# Tuning a minibinder against DNA polymerase III subunit epsilon

The target was DNA polymerase III subunit epsilon from Bacillales, or possibly just one domain of it. Epsilon is best known as the proofreading subunit of the bacterial replicative polymerase.

Target sequence: MIHWVKQMSEKFSIPLVTSLNPNSFEHHSFMRQLQKDLKAQKPMNTPLQSLKITVIDFETSGFYPTGGDEILSIGAVKIRNGDVKYDETFYETIQTPELLTDDIASLTGLSAADLAEGKPLKTTLRAFYQFVGTDLLVAHHSGHEKAFLQQASHRVFGHSMRHRLLDTSFLYRAACHHTSKKTLEECCNYYRIPVEGRHHALSDAFLAARLWSASLRDVLDQGLLNLSDVYTYLSRSRIL

The starting design was a helical minibinder of 75 residues: DEEEEEDAADELEEALLSDGPEGMARAALAFKKRARARGKTVTDEQMFRIFKKATGNKELAKILFDEYMELYGNQ

Modelled complex:
Amino acid sequence: MIHWVKQMSEKFSIPLVTSLNPNSFEHHSFMRQLQKDLKAQKPMNTPLQSLKITVIDFETSGFYPTGGDEILSIGAVKIRNGDVKYDETFYETIQTPELLTDDIASLTGLSAADLAEGKPLKTTLRAFYQFVGTDLLVAHHSGHEKAFLQQASHRVFGHSMRHRLLDTSFLYRAACHHTSKKTLEECCNYYRIPVEGRHHALSDAFLAARLWSASLRDVLDQGLLNLSDVYTYLSRSRIL
Amino acid sequence: DEEEEEDAADELEEALLSDGPEGMARAALAFKKRARARGKTVTDEQMFRIFKKATGNKELAKILFDEYMELYGNQ
Repeated sequence: MIHWVKQMSEKFSIPLVTSLNPNSFEHHSFMRQLQKDLKAQKPMNTPLQSLKITVIDFETSGFYPTGGDEILSIGAVKIRNGDVKYDETFYETIQTPELLTDDIASLTGLSAADLAEGKPLKTTLRAFYQFVGTDLLVAHHSGHEKAFLQQASHRVFGHSMRHRLLDTSFLYRAACHHTSKKTLEECCNYYRIPVEGRHHALSDAFLAARLWSASLRDVLDQGLLNLSDVYTYLSRSRIL
Repeated sequence: DEEEEEDAADELEEALLSDGPEGMARAALAFKKRARARGKTVTDEQMFRIFKKATGNKELAKILFDEYMELYGNQ
């Protein structure tokens, strides 16, 4: 339909009627293809080093995505062949300066000016999904990112996306033989990863990515070769 | 139907990766309920085959299948 309208507009030099939002049409086509490509992924038995991973972190206005809290900034970095790709990054602030409280500004270092220079959520989320592609997502305390991403995607696109999202603890627990809950700082200290820039979305994504990469080396050394092996190991450890 | 079992296995794998073992169990129950609505019965043996396909690992499949049976075996 929109293709026909554009062809007629060009052929007869008729201005395109803008009752159809071209960005909405492009979003539907891109998102539909992305969902199809995600369904084709089979990560459970893929070698761990071969997994294509994007590590993510969000700074948010609070803890309740269904209670009015929103994403303020998105940071992400790629892992390829088990290595953190420091030149393949994503960082955007979202244009919602009215949601920035003094407590959040103090914690995150974000200013109202930073957020005012940001982009609308729809623009940012589309760019984020273009950056991520079909990658497996990883986050530290991933339930937070999952909840905010699901809510934001539903609000912007009318549906959730089907990306798989794992917690850094998935590998870390296997690598370090500990079951206790640990902060990002504690996990990084164990691996002697310098902890700098906490509560900045890109800095925290780098820390989580370094943690994943270090944990990956340890689980590979233990002979755990794919996600199925790691799940089996963790399940046995809980039983014993 | 073998194609139906493959589709179910894909759904269970996705649920395991995204929502953990409990999410996988919910996906398995949902499959069983959809099959029942079409007049089909999913046997425990058939469900275990689906778990094996989803995990690619017989030992893991048994652990996760036993958890599913604990949660939903009577439904």

The site combined a loop carrying the target's P43 and M44, a positively charged patch formed by K146, R162 and R164, and a helix bearing S228, Y231, T232, S235 and R236. The binder laid its first helix across the loop and the charged patch, while its fourth met the target helix.

All structures and binding effects here were computed rather than measured, and the predictions may be mistaken. At each step, a script altered the best design so far, called the current lead, and the variant was compared with it.

## Step 1: E14G

The binder's E14, in helix 1, formed a salt bridge with the target's R162. As for E14G, the binder ended up with better predicted binding, and it became the current lead.

Glycine only grazed the target's K146. Elsewhere, the binder's L17 gained packing against the target's Y231, and the backbone of its G56 hydrogen-bonded to the target's N45. Removing the glutamate may have let the binder settle into a fit worth more than the salt bridge.

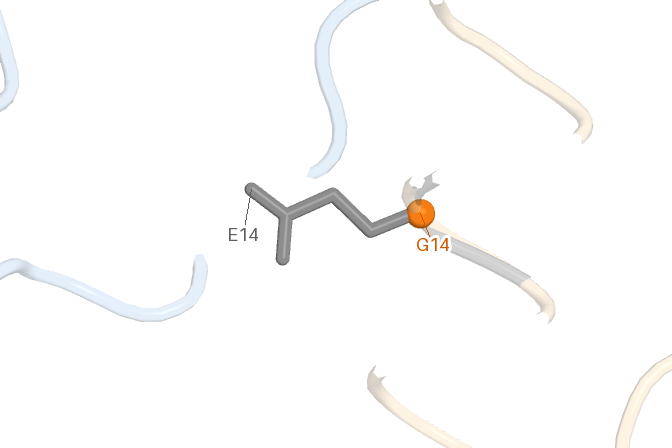
E14G with the old binder laid onto the new pose and no target residue near enough to draw; close-ups show old side chains in gray, new ones in orange and target residues in blue. In every panel, a dashed line is a polar contact in that particular model; the text goes by what most predictions agree on, which may be fewer bonds.

## Step 2: E59D

In helix 4, the binder's E59 paired with the target's R236 through a salt bridge. Predicted binding after E59D was reduced, and the change was dropped.

The variant had no reliable pose, so its contacts could not be read. Aspartate keeps the negative charge but is one carbon shorter, which hints that side-chain length mattered here.

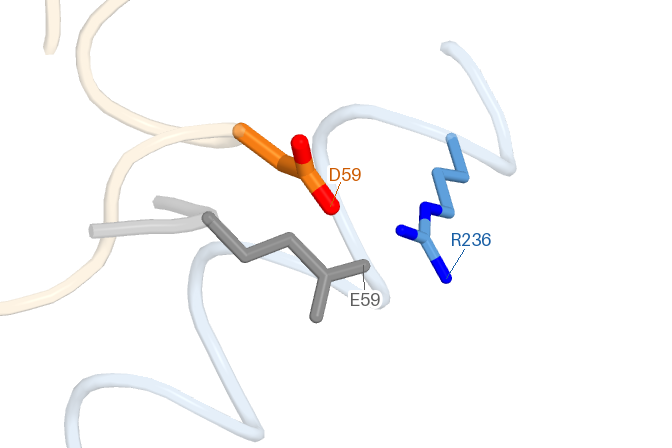
E59D beside the target's R236.

## Step 3: E6R

The binder's E6, early in helix 1, just brushed the target's K42. The E6R form was predicted to grip the target less tightly and was set aside.

No convincing placement emerged for it. A positive arginine near a lysine could have been repelled, although so faint an original contact explains little.

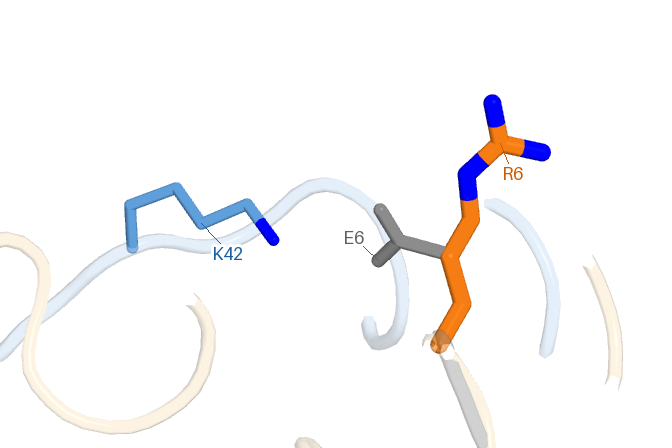
E6R near the target's K42, with the variant laid onto the earlier design's pose.

## Step 4: E13Y

The binder's E13, in helix 1, lay against the target's P43 and M44 and made a salt bridge with R164. With E13Y, modelled binding deteriorated sharply, so the current lead stayed.

The variant could not be positioned with confidence. Glutamate offers a slim stem for packing and a charged tip for the arginine. Tyrosine probably suited neither job, being neutral and much broader.

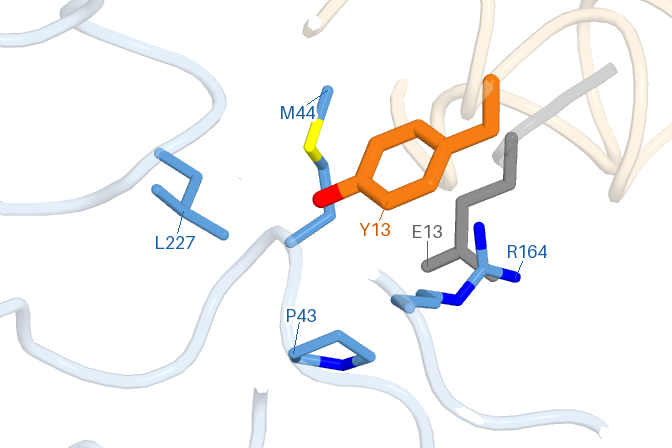
E13Y among the target's P43, M44, R164 and L227.

## Step 5: G14N

The binder's G14 had only a glancing contact with the target's K146. The predictions suggested that G14N left affinity higher, and this variant took over as the current lead.

The asparagine hydrogen-bonded to the backbone of the target's H163 and L165. The binder's S18 gained a hydrogen bond to the target's K146 and a backbone-to-backbone bond with L165, while the binder's D7 formed a salt bridge with the target's R162. A short, neutral amide can both donate and accept hydrogen bonds, so it may have matched this exposed backbone better than glutamate or glycine had.

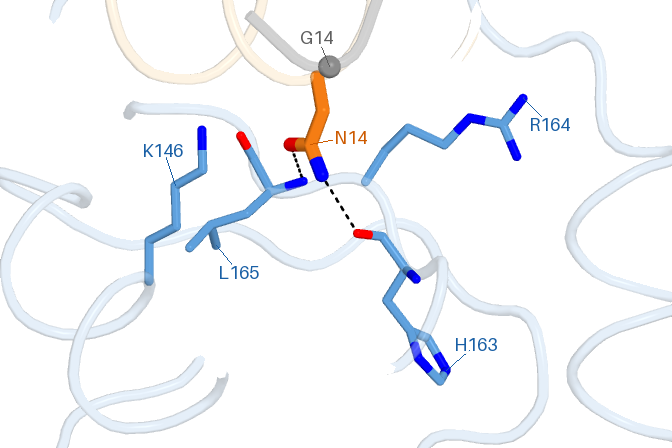
G14N with the target's K146, H163, R164 and L165.

## Step 6: L64M

The binder's L64, in helix 4, made only marginal contact with the target's S235. With L64M, the binder ended up binding far worse in the prediction, and leucine was retained.

Methionine touched S235 just as lightly, but distant helix 1 suffered. The binder's D10 lost a salt bridge to the target's R164, E13 stopped packing on that arginine, and N14 lost its bond to the target's H163 backbone. The local contacts did not explain this. Perhaps leucine helped hold the binder's own helices in position.

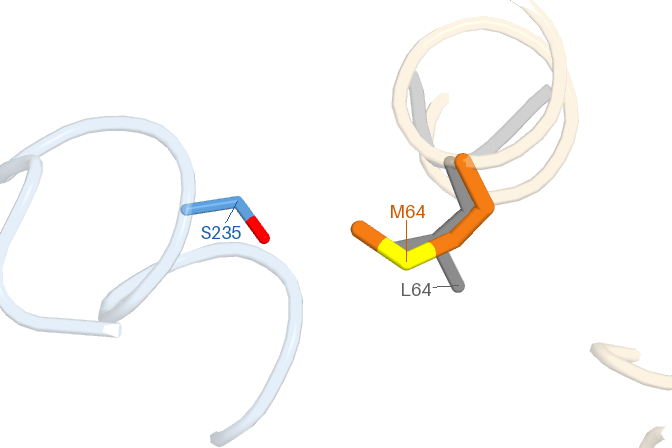
L64M next to the target's S235.

## Step 7: E13N/A54L

The binder's E13 packed against the target's P43, M44 and R164 and paired with the arginine's charge, while its A54, in helix 3, skimmed M44. Computed binding after E13N/A54L was greatly reduced, and neither change was kept.

There was no dependable pose to inspect. Asparagine lacks glutamate's charge and reach, and leucine might have crowded M44. The result was consistent with step 4, but the two changes came together, so neither could be blamed individually.

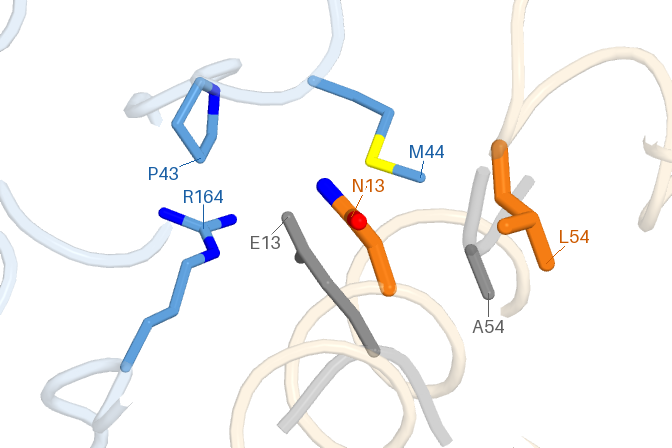
E13N/A54L with the target's P43, M44 and R164.

## Step 8: L16F

The binder's L16, in helix 1, rested on the target's Y231 and also hydrogen-bonded to it through its backbone. The L16F form was expected to hold the target far less tightly and went no further.

Its position on the target was uncertain. Phenylalanine is hydrophobic too, but its rigid, flat ring may not have fitted a space that accommodated a branched leucine.

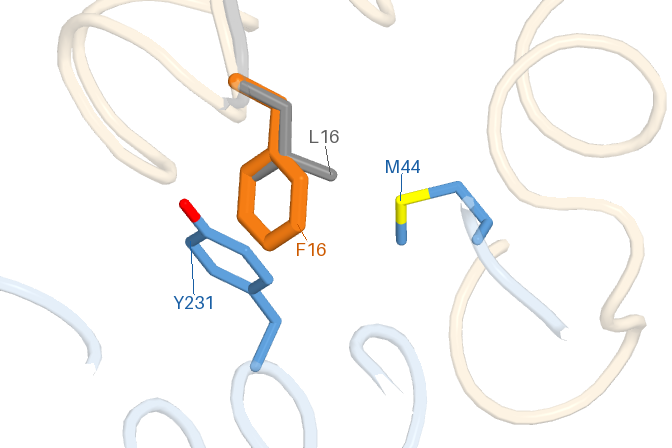
L16F beside the target's M44 and Y231, with the variant laid onto the earlier design's pose.

## Step 9: T55F

The binder's T55, in helix 3, sat at the edge of contact with the target's M44 and N45. With T55F, predicted binding fell far below that of the current lead, which was kept.

The modelling did not settle on a trustworthy complex. A light contact need not mean spare room, and a large ring may have kept this end of the helix from approaching the target's loop.

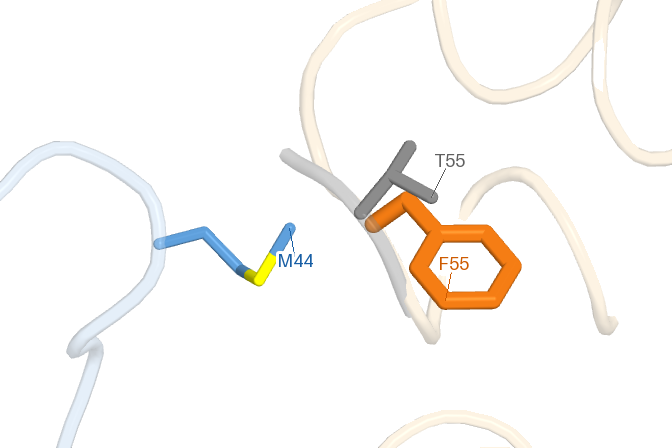
T55F near the target's M44.

## Step 10: E59K/E67L

Both positions lay in the binder's helix 4, where E59 still formed its salt bridge with the target's R236 and E67 had no consistent partner. By the computed comparison, E59K/E67L left affinity much higher, and both changes entered the current lead.

The new L67 packed against the target's L240, whereas K59 put a positive charge close to the positive R236. The binder's P21 gained packing on the target's Y231, its E22 on L240, and its N57 formed a hydrogen bond to N45. In exchange, the binder's D7 and D10 lost salt bridges to the target's R162 and R164, respectively, and its E13 left P43.

A new hydrophobic contact plausibly outweighed the awkward charge pairing, though this step could not separate the two changes. Evidently the salt bridge at 59 was dispensable in this combination. Lysine, unlike the aspartate of step 2, at least preserved a long side chain.

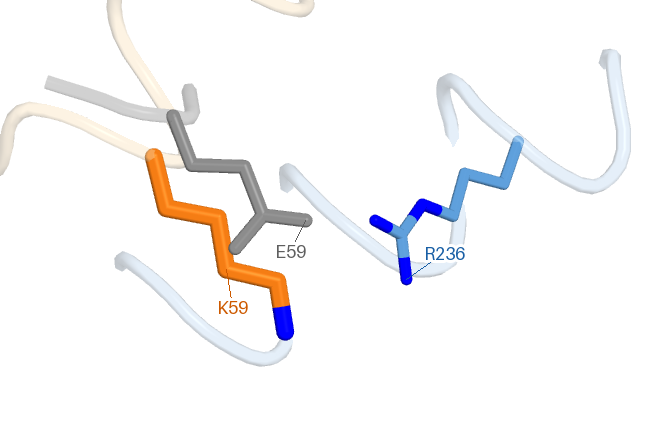
E59K beside the target's R236.

## Step 11: D19K

The binder's D19, in helix 1, lightly touched the target's K146 and F170. As for D19K, the binder ended up with weaker predicted binding, so aspartate stayed.

Lysine kept only the faint F170 contact. The binder's S18 lost its hydrogen bond to the target's K146, and the backbones of its L16 and T55 lost theirs to Y231 and N45. There were gains as well, with the binder's E6, L17 and P21 engaging the target's K39, Y231 and S235, respectively. Repulsion from K146 may have nudged helix 1 into a less favorable position.

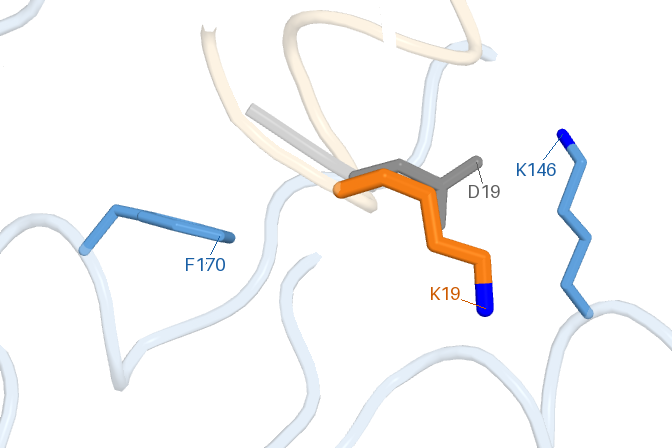
D19K with the target's K146 and F170.

## Step 12: D10M/I63G

In helix 1, the binder's D10 now formed a salt bridge with the target's R162. In helix 4, its I63 packed on the target's T232 and R236. Binding after D10M/I63G was predicted to be lower, and the pair was discarded.

Methionine scarcely reached R162, and glycine traded the packing for a backbone hydrogen bond to the target's S235. The binder's L17 and L67 gained packing on the target's Y231 and R238, but its L16 lost the backbone bond to Y231. The missing charge, the missing bulk or glycine's tendency to loosen a helix could each have contributed.

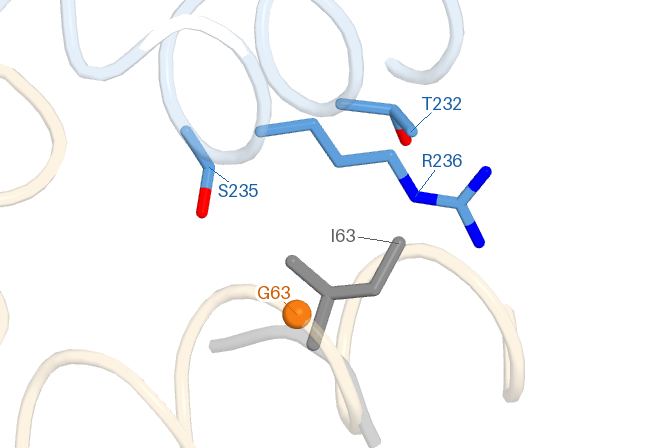
I63G with the target's T232, S235 and R236.

## Step 13: L67V

The binder's L67 sat against the target's L240. The L67V form gripped the target less tightly in the model and was not carried forward.

Valine made no steady contact with the target. The binder's P21 also lost its packing on L240 and its E70 lost a salt bridge with the target's R238, although its L17 gained contact with Y231. Valine was probably too short to reach L240. This single change supported a role for leucine in the gain at step 10, while leaving the value of K59 unknown.

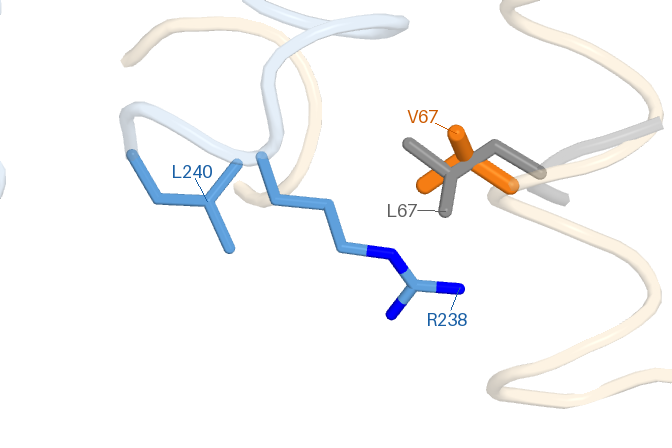
L67V near the target's R238 and L240.

## Step 14: L16N

In the current lead, the binder's L16 packed on both M44 and Y231 of the target and made its backbone hydrogen bond to Y231. With L16N, computed binding deteriorated steeply, and the lead was unchanged.

No credible pose was found. Asparagine is close to leucine in size but polar, so it was likely a poor partner for the methionine and the tyrosine ring.

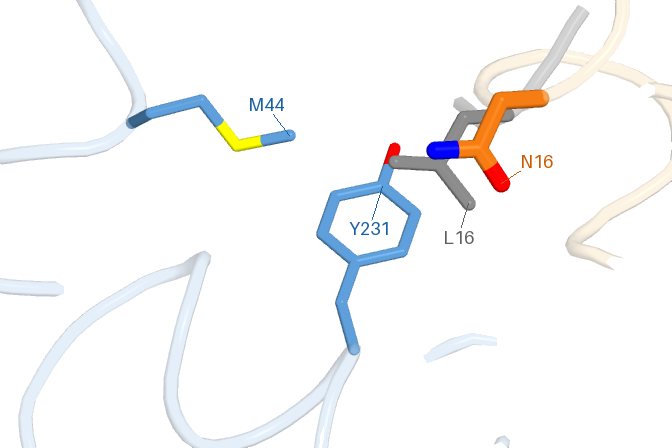
L16N with the target's M44 and Y231.

## Step 15: L16W

This change replaced the same binder leucine, with its contacts to the target's M44 and Y231. The calculation indicated that L16W left affinity far lower, and leucine remained.

Again, the binder could not be placed reliably. Tryptophan is larger still than phenylalanine, and together the three replacements suggested that this position needed both hydrophobic character and a compact shape.

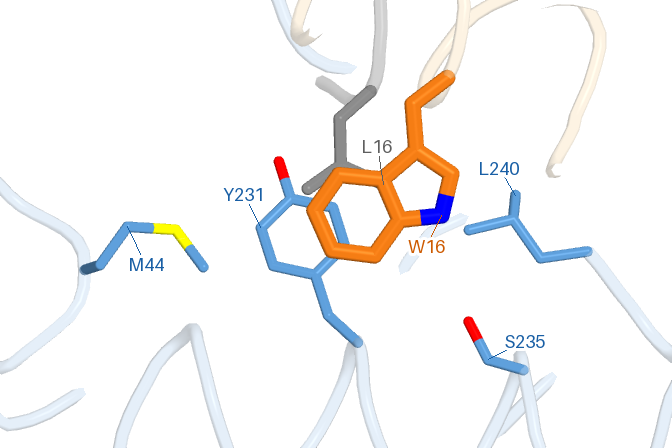
L16W among the target's M44, Y231, S235 and L240.

## The final design

The best design overall came from step 10 and differed from the start by E14N/E59K/E67L. It was predicted to bind far better than the starting design, with a confidently modelled interface.

Final sequence: DEEEEEDAADELENALLSDGPEGMARAALAFKKRARARGKTVTDEQMFRIFKKATGNKKLAKILFDLYMELYGNQ

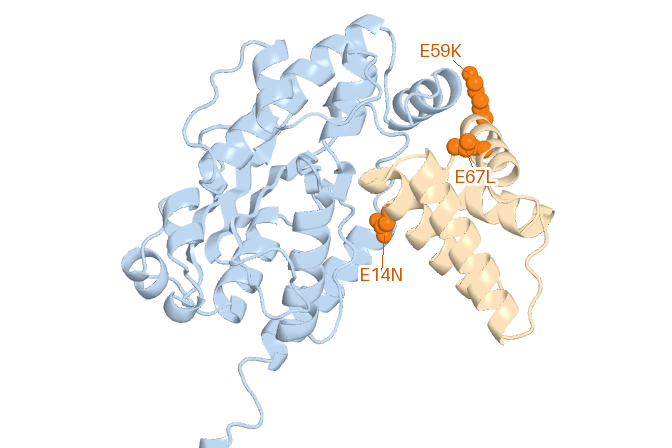
The whole final complex, with the target in pale blue, the binder in pale orange and side chains that differ from the start as orange spheres.

## What this target wants from a binder

The predictions favored a hydrophobic center around the target's M44 and Y231. The binder's L16 touched both, and neither aromatic nor polar replacements matched it. Its neighbors, never changed themselves, filled out the surface: L17 on the target's M44, R164 and L166, P21 on Y231 and L240, and L60 on S228, Y231 and T232. Along helix 4, the models favored a side chain with leucine's reach at 67 to meet the target's L240. The binder's I63 packed on T232 and R236, though it was only replaced as part of a pair.

Around that center, the predictions favored acids facing the target's arginines, above all the binder's E13 at R164, with D10 at R162 and E70 at R238 also present. Asparagine was the preferred residue tried at binder position 14, although its backbone hydrogen bonds were not among the final contacts. The binder's S18 bonded to the target's K146, and its residues 55 to 57 bonded to N45. Position 59 tolerated lysine alongside L67, without evidence that lysine itself helped.

The predictions argued against aromatic rings at binder positions 13, 16 and 55, positive charges at 6 and 19, and shortening to aspartate at 59 or valine at 67. They also favored keeping L64, even though it hardly touched the target.